Substitutions in a Minibinder Against a Bacterial Alpha/Beta Fold Hydrolase

The target is a bacterial alpha/beta fold hydrolase, possibly a single domain of it: MGIVTPQKIHFDTPLTLECNRTLPFFDLMVETYGELNADKSNAILICHALSGSHHAAGYHSSDDKKAGWWDTFIGPGKAIDTTRFFVVCLNNIGSCYGSTGPTSTNPETGKPYGPDFPLVTIKDWVKTQVMLSDYLGIDIWHAIVGGSMGGMQA

The starting design is a minibinder of 93 residues: DHHFFLFIAINVPKGKKKPPVRFEFEAEGFHLDESNYSPRDIARFRRLVARLRALLAEYRRKLRAARSKEERRRILIELIRRILELVFDYLDN

Predicted starting complex, target first:
Amino acid sequence: MGIVTPQKIHFDTPLTLECNRTLPFFDLMVETYGELNADKSNAILICHALSGSHHAAGYHSSDDKKAGWWDTFIGPGKAIDTTRFFVVCLNNIGSCYGSTGPTSTNPETGKPYGPDFPLVTIKDWVKTQVMLSDYLGIDIWHAIVGGSMGGMQA
Amino acid sequence: DHHFFLFIAINVPKGKKKPPVRFEFEAEGFHLDESNYSPRDIARFRRLVARLRALLAEYRRKLRAARSKEERRRILIELIRRILELVFDYLDN
Repeated sequence: MGIVTPQKIHFDTPLTLECNRTLPFFDLMVETYGELNADKSNAILICHALSGSHHAAGYHSSDDKKAGWWDTFIGPGKAIDTTRFFVVCLNNIGSCYGSTGPTSTNPETGKPYGPDFPLVTIKDWVKTQVMLSDYLGIDIWHAIVGGSMGGMQA
Repeated sequence: DHHFFLFIAINVPKGKKKPPVRFEFEAEGFHLDESNYSPRDIARFRRLVARLRALLAEYRRKLRAARSKEERRRILIELIRRILELVFDYLDN
């Protein structure tokens, strides 16, 4: 078990989304594992992907589902090996895990966005990833991985 | 009835000047812009894609045979683990 300190990073730069709506500012919740090497070439970005599945609508009381997904694959000697890579876990905008999303306060109304939260795309994730890399001083991500595992459907 | 969403974008070998190599596993979209990569890199990518497609075919069969939600979840987790191992081995070579 490593010591993990989550960070909420605030971005004041407006973000224009693919759907043509704009977030005037946003937060990204971030956790890191491992160590960045001297030339900053070993960084792996893990995005908690938001899908159209029921799971992603996430009320969350259930950090266990998220931990099971990433904890299985990330760690010393695991598929994404934190003894070799500096791993940055990002909860994408639109999630319910600390990054700006439907539960965030809409600055135009003073109330949570709720169903009015804009549609966010993979291209929008890329924009936020660039902003995060600039914040962390990482010139290029060695790899970027995004994913979620859908729930059972009948 | 079992969807997983996974995508991986990899910077090989040059980084920012070229589009990353992209893998979108739900749609089996595996993309490398051949005009920007050496024949050696293209051959390595094609071998990885062949291995990934074979792996996906194996797991589609296992998912069709699965008899419970719990079994399907275990199969999907193992598939994702093997995908990540293959792709991150590709990064190392």

All structures and outcomes here are model predictions, and experiments might show something different.

The binder's first strand pairs with the target's strand at I144 and G146, and the flanking loops extend these backbone hydrogen bonds. The binder's second helix lays L76, I77, I80 and L84 across a hydrophobic surface that includes target F73 and M149. Farther along, binder F88 sits among target I44, I80, F85, A143 and V145, and binder D92 forms a salt bridge with target R84. Each step is compared with the parent sequence, meaning the best design so far.

Step 1. N11L/F88Y/D92N brings a large predicted loss in complex formation. No reliable pose emerges, so the new contacts are unknown. The substitutions put leucine in the loop beside target I140, add a hydroxyl to a ring in hydrophobic surroundings, and remove the charge paired with target R84. Any could contribute, and the parent sequence stays.

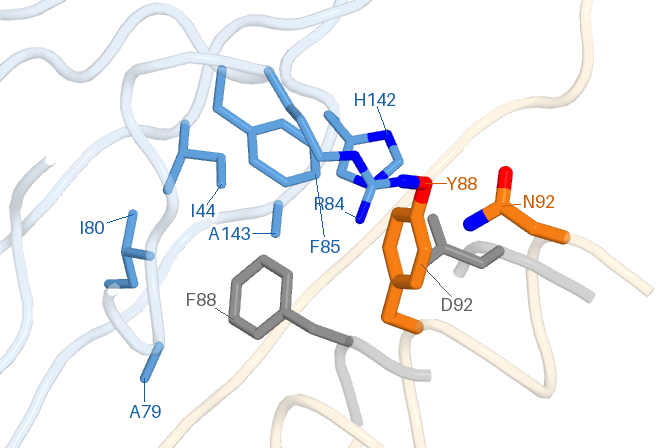
F88Y and D92N near target I44, I80, R84, F85 and H142, with old side chains gray, new ones orange and target residues blue. Here and below, any dashes link polar atoms that lie close in one sampled model; a bond that most other predictions lack is treated as absent in the text.

Step 2. Under A9I/L84W, predicted affinity falls steeply, and the binder cannot be placed with confidence. In the parent sequence, A9 bonds to the backbone of target I144, and L84 rests on target F73 and I80. Both replacements are bulkier, so crowding is plausible at either site. Neither is kept.

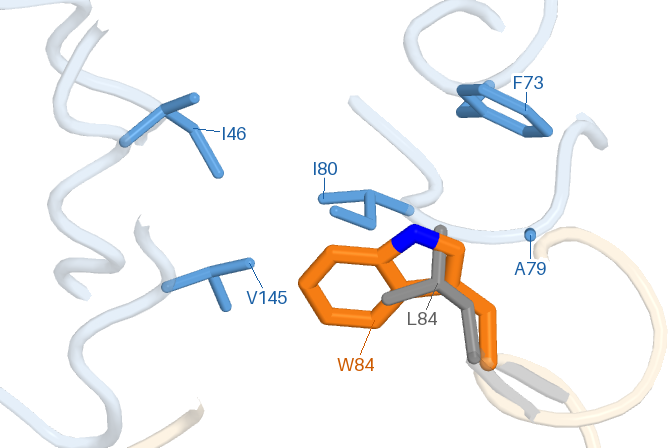
L84W, laid onto the earlier design's pose, near target F73, A79, I80 and V145.

Step 3. L76V gives a binder predicted to be on par with the parent sequence. Valine still touches target M149, suggesting that a shorter hydrophobic side chain suffices at this point on the helix. Leucine stays.

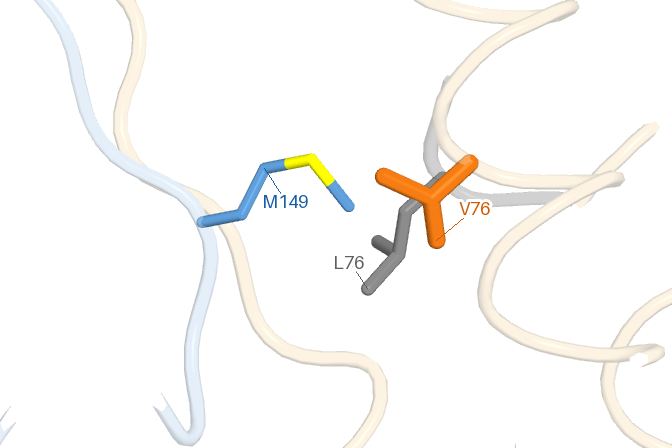
L76V beside target M149.

Step 4. With F4V/R81K, modelled target engagement is reduced. In the binder's opening loop, valine gives up phenylalanine's contact with target M149 and only grazes S148 and G151. On the helix, lysine meets target F73 as arginine did. The contacts point toward position 4, but the two effects cannot be separated. Both substitutions are dropped.

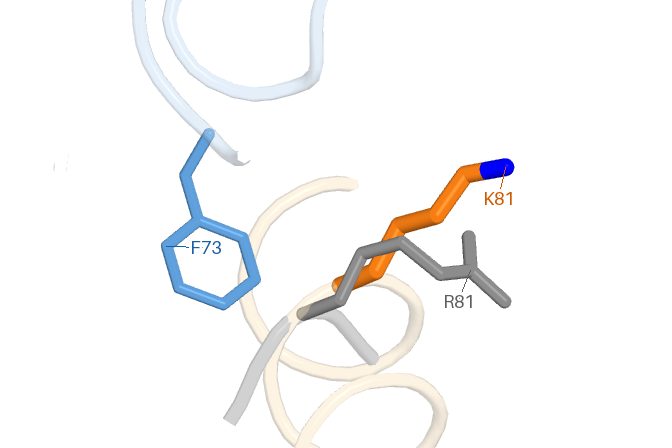
R81K beside target F73.

Step 5. N11G yields a predicted gain in complex formation. Glycine loses asparagine's contact with target I140 and its hydrogen bond to W141, but keeps the backbone bond to H142. Binder V12 now bonds to the backbone of target W141 and lies against I144, while binder K14 reaches target S133. Glycine's flexibility probably lets the loop follow the target more closely. This variant becomes the parent sequence.

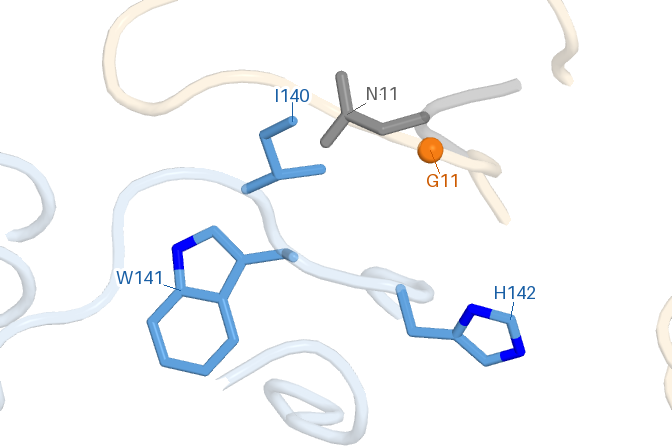
N11G beside target I140, W141 and H142.

Step 6. Under H3Q/L91H, predicted affinity hardly moves. Glutamine preserves the bond to target G150, which needs only backbone atoms. Near the end of the helix, histidine loses leucine's contact with target H142, and binder F5 and F88 lose contact with target L50 and F85, respectively. These contacts may be peripheral, and the parent sequence is unchanged.

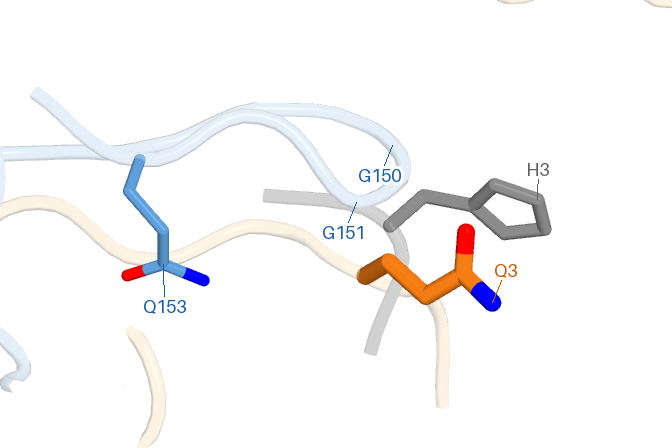
H3Q near target G150, G151 and Q153.

Step 7. A9E/I10L is predicted to bind more tightly than the parent sequence. In the binder's strand, E9 keeps the backbone bond to target I144, and L10 only brushes H142 and A143, as isoleucine did. The additions lie elsewhere: binder F7 meets target V145, and binder I80 meets target M149. A small shift in seating may be responsible, though the local contacts offer no explanation. Both substitutions are carried forward.

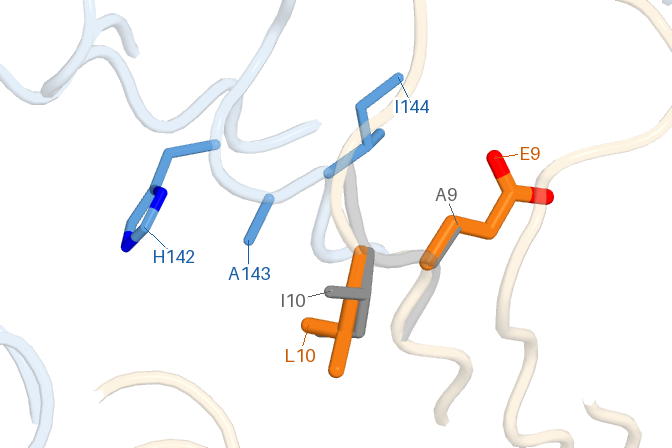
A9E and I10L along target H142, A143 and I144.

Step 8. V12I/S35T/D92S reduces modelled engagement. I12 keeps valine's contacts with target W141 and I144, and loop position 35 stays clear of the target. Serine at 92, short and uncharged, loses both the salt bridge to target R84 and a hydrogen bond to H142. That is a plausible cause, but binder F7, G11 and K14 also lose contacts. None of the three is kept.

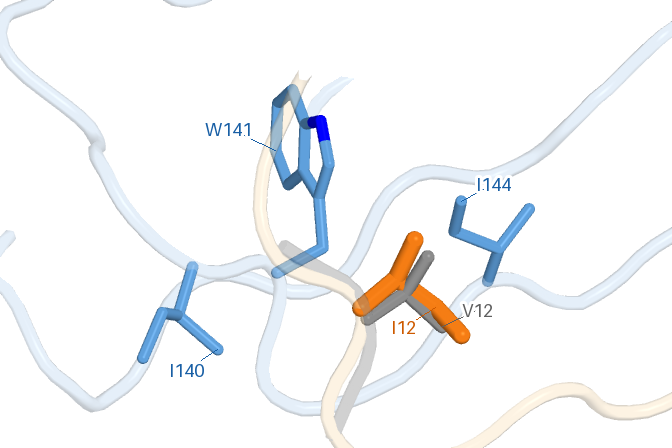
V12I beside target I140, W141 and I144.

Step 9. E9D makes no appreciable difference to predicted complex formation. The shorter acid retains the backbone bond to target I144, although binder F7 parts from target L50. Strand pairing apparently accommodates either length, and glutamate stays.

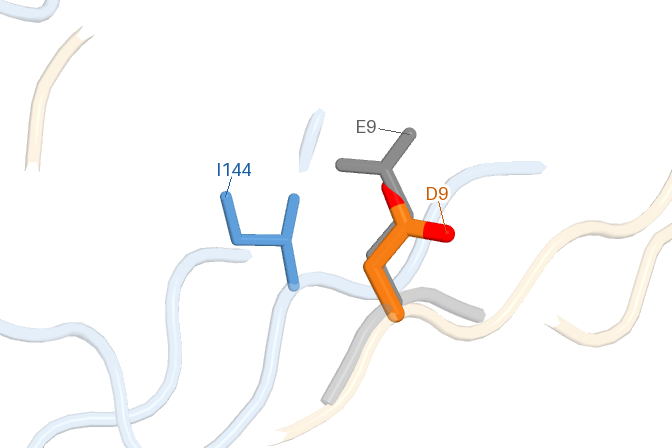
E9D beside target I144.

Step 10. Under G11T/L84W/D92L, predicted affinity drops sharply, with no dependable pose. Threonine may restrict the loop where glycine bonds to target W141 and H142. Tryptophan adds bulk where leucine meets target F73, A79 and I80, and leucine at 92 cannot form a salt bridge with target R84. Both L84W variants fare badly, but neither isolates it. The parent sequence stands.

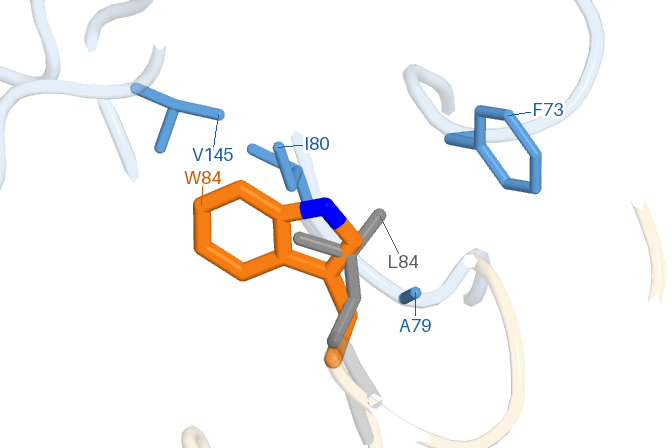
L84W, superimposed on the earlier design's pose, near target F73, A79, I80 and V145.

Step 11. F4E/K16A/I80E gives a binder expected to hold more tightly than the parent sequence. Binder I80 offered only nonpolar contact with target W69, F73 and M149. Glutamate still lies against F73 and M149, and adds hydrogen bonds to W70 and the M149 backbone. Where F4 made only glancing contact, E4 bonds to the backbone of target S148. Binder L6 also bonds to S148, as F5 ceases to, and meets target W70. Loop position 16 has no steady contact in either form. The new polar bonds and reseated loop may share the credit, and all three substitutions enter the parent sequence.

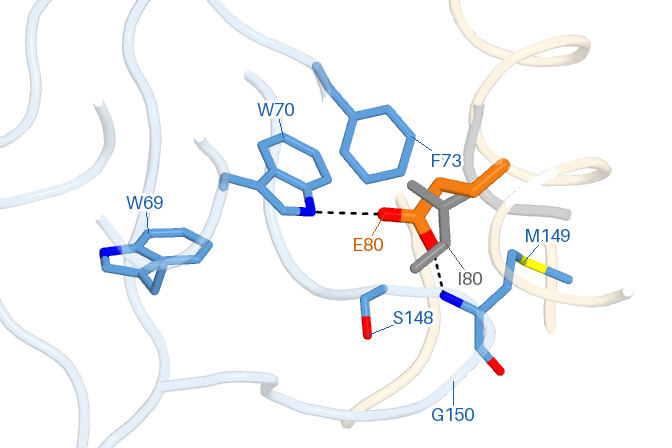
I80E among target W69, W70, F73, S148, M149 and G150.

Step 12. With E80Y/L84E/D92Y, modelled engagement is greatly reduced, and no trustworthy pose is found. Three helix positions change together: the acid bonded to target W70, the leucine covering target W70 and F73, and the acid paired with target R84. Placing a charge against aromatic rings at position 84 could be costly, as could losing the salt bridge. The variant is discarded.

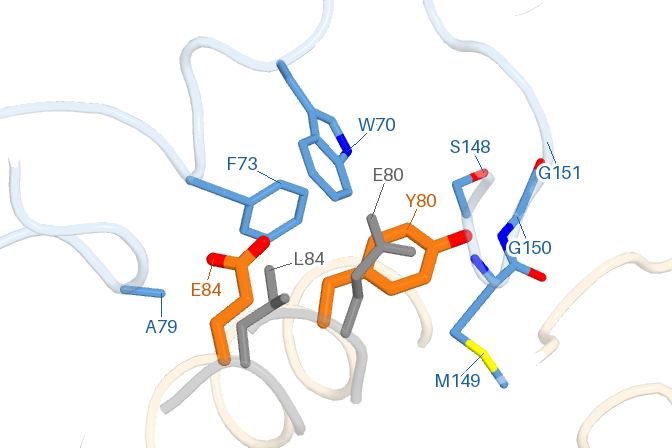
E80Y and L84E, laid onto the earlier design's pose, near target W70, F73, A79 and M149.

Step 13. H2N/E80Y leaves predicted complex formation about the same. Asparagine loses histidine's loop contact with target I122. Tyrosine gives up glutamate's hydrogen bonds, but lies against target W69, F73 and M149 and bonds to the S148 backbone. The opening loop adjusts, with binder H3 and F5 gaining contacts as L6 loses them. Position 80 thus appears not to require a charge, which shifts suspicion in step 12 toward L84E and D92Y. The parent sequence is retained.

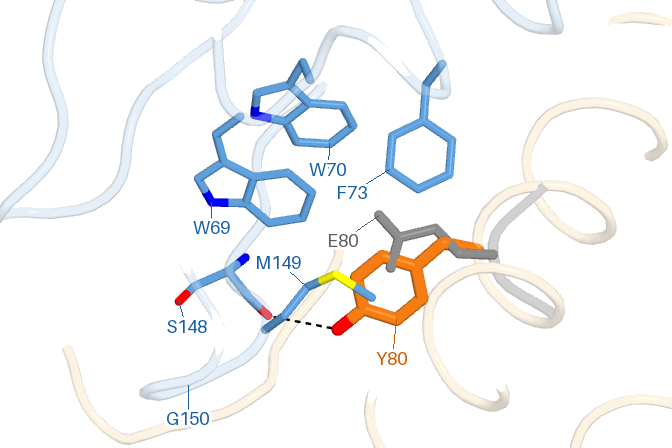
E80Y among target W69, W70, F73, S148 and M149.

Step 14. Under L6Q/I77Q, predicted affinity moves downward. Binder L6 covered target W70, S148 and M149 and bonded to the S148 backbone, whereas glutamine only skims G146 and G147. On the helix, Q77 barely reaches target F73, which isoleucine touched firmly. Binder E80 also loses its hold on target W70. Polar amides probably suit this hydrophobic surface poorly, though their separate costs are unknown. Neither is kept.

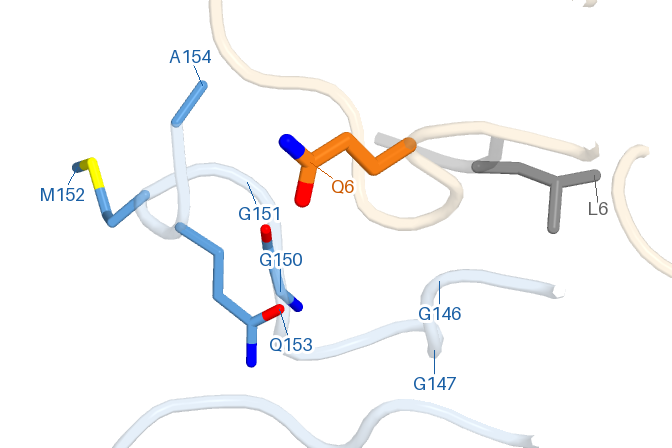
L6Q near target G146, G147, G150 and G151.

Step 15. F88Y is predicted to bind far more loosely than the parent sequence. Of the phenylalanine's partners, target I44, I80, F85, A143 and V145, tyrosine keeps only I80. Binder E85 and D92 also lose contact with target A79 and R84, respectively. The pocket apparently has no room or bonding partner for the hydroxyl, which might also explain step 1. Phenylalanine stays.

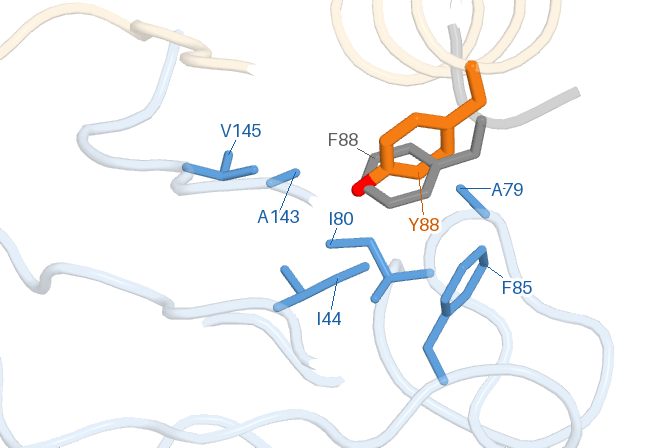
F88Y among target I44, I80, F85, A143 and V145.

The best design comes from step 11. It carries F4E/A9E/I10L/N11G/K16A/I80E and is predicted to bind far better than the starting design, with a confidently modelled interface: DHHEFLFIELGVPKGAKKPPVRFEFEAEGFHLDESNYSPRDIARFRRLVARLRALLAEYRRKLRAARSKEERRRILIELERRILELVFDYLDN

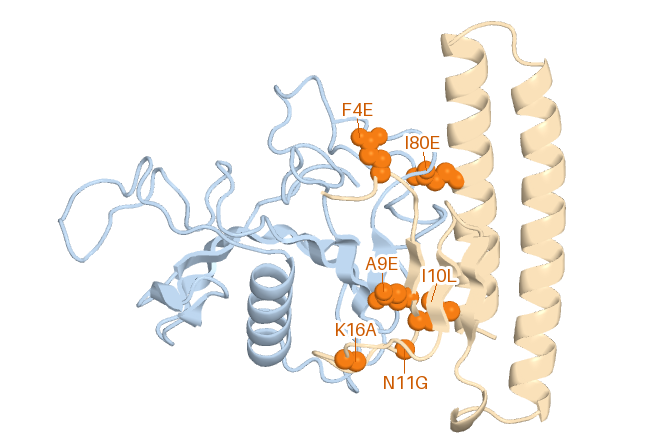
The final complex, with the target pale blue, the binder pale orange and side chains that differ from the start shown as orange spheres.

The predictions favor a binder that pairs its backbone with the target from W141 to S148. Glycine suits binder position 11, either acid serves at 9, and in the final model K14 forms salt bridges with target D134 and D139. On the helix, the clearest preference is phenylalanine at 88, where even an added hydroxyl is costly.

Evidence from combined substitutions is less direct. It favors hydrophobic side chains at binder positions 6, 77 and 84 over target W70, F73 and M149, and aspartate at 92 opposite target R84. Position 80 accepts glutamate or tyrosine, each offering both packing and a hydrogen bond, and 76 accepts leucine or valine. The predictions argue against tryptophan or a charge at 84, glutamine at 6 and 77 together, and removing the acid at 92.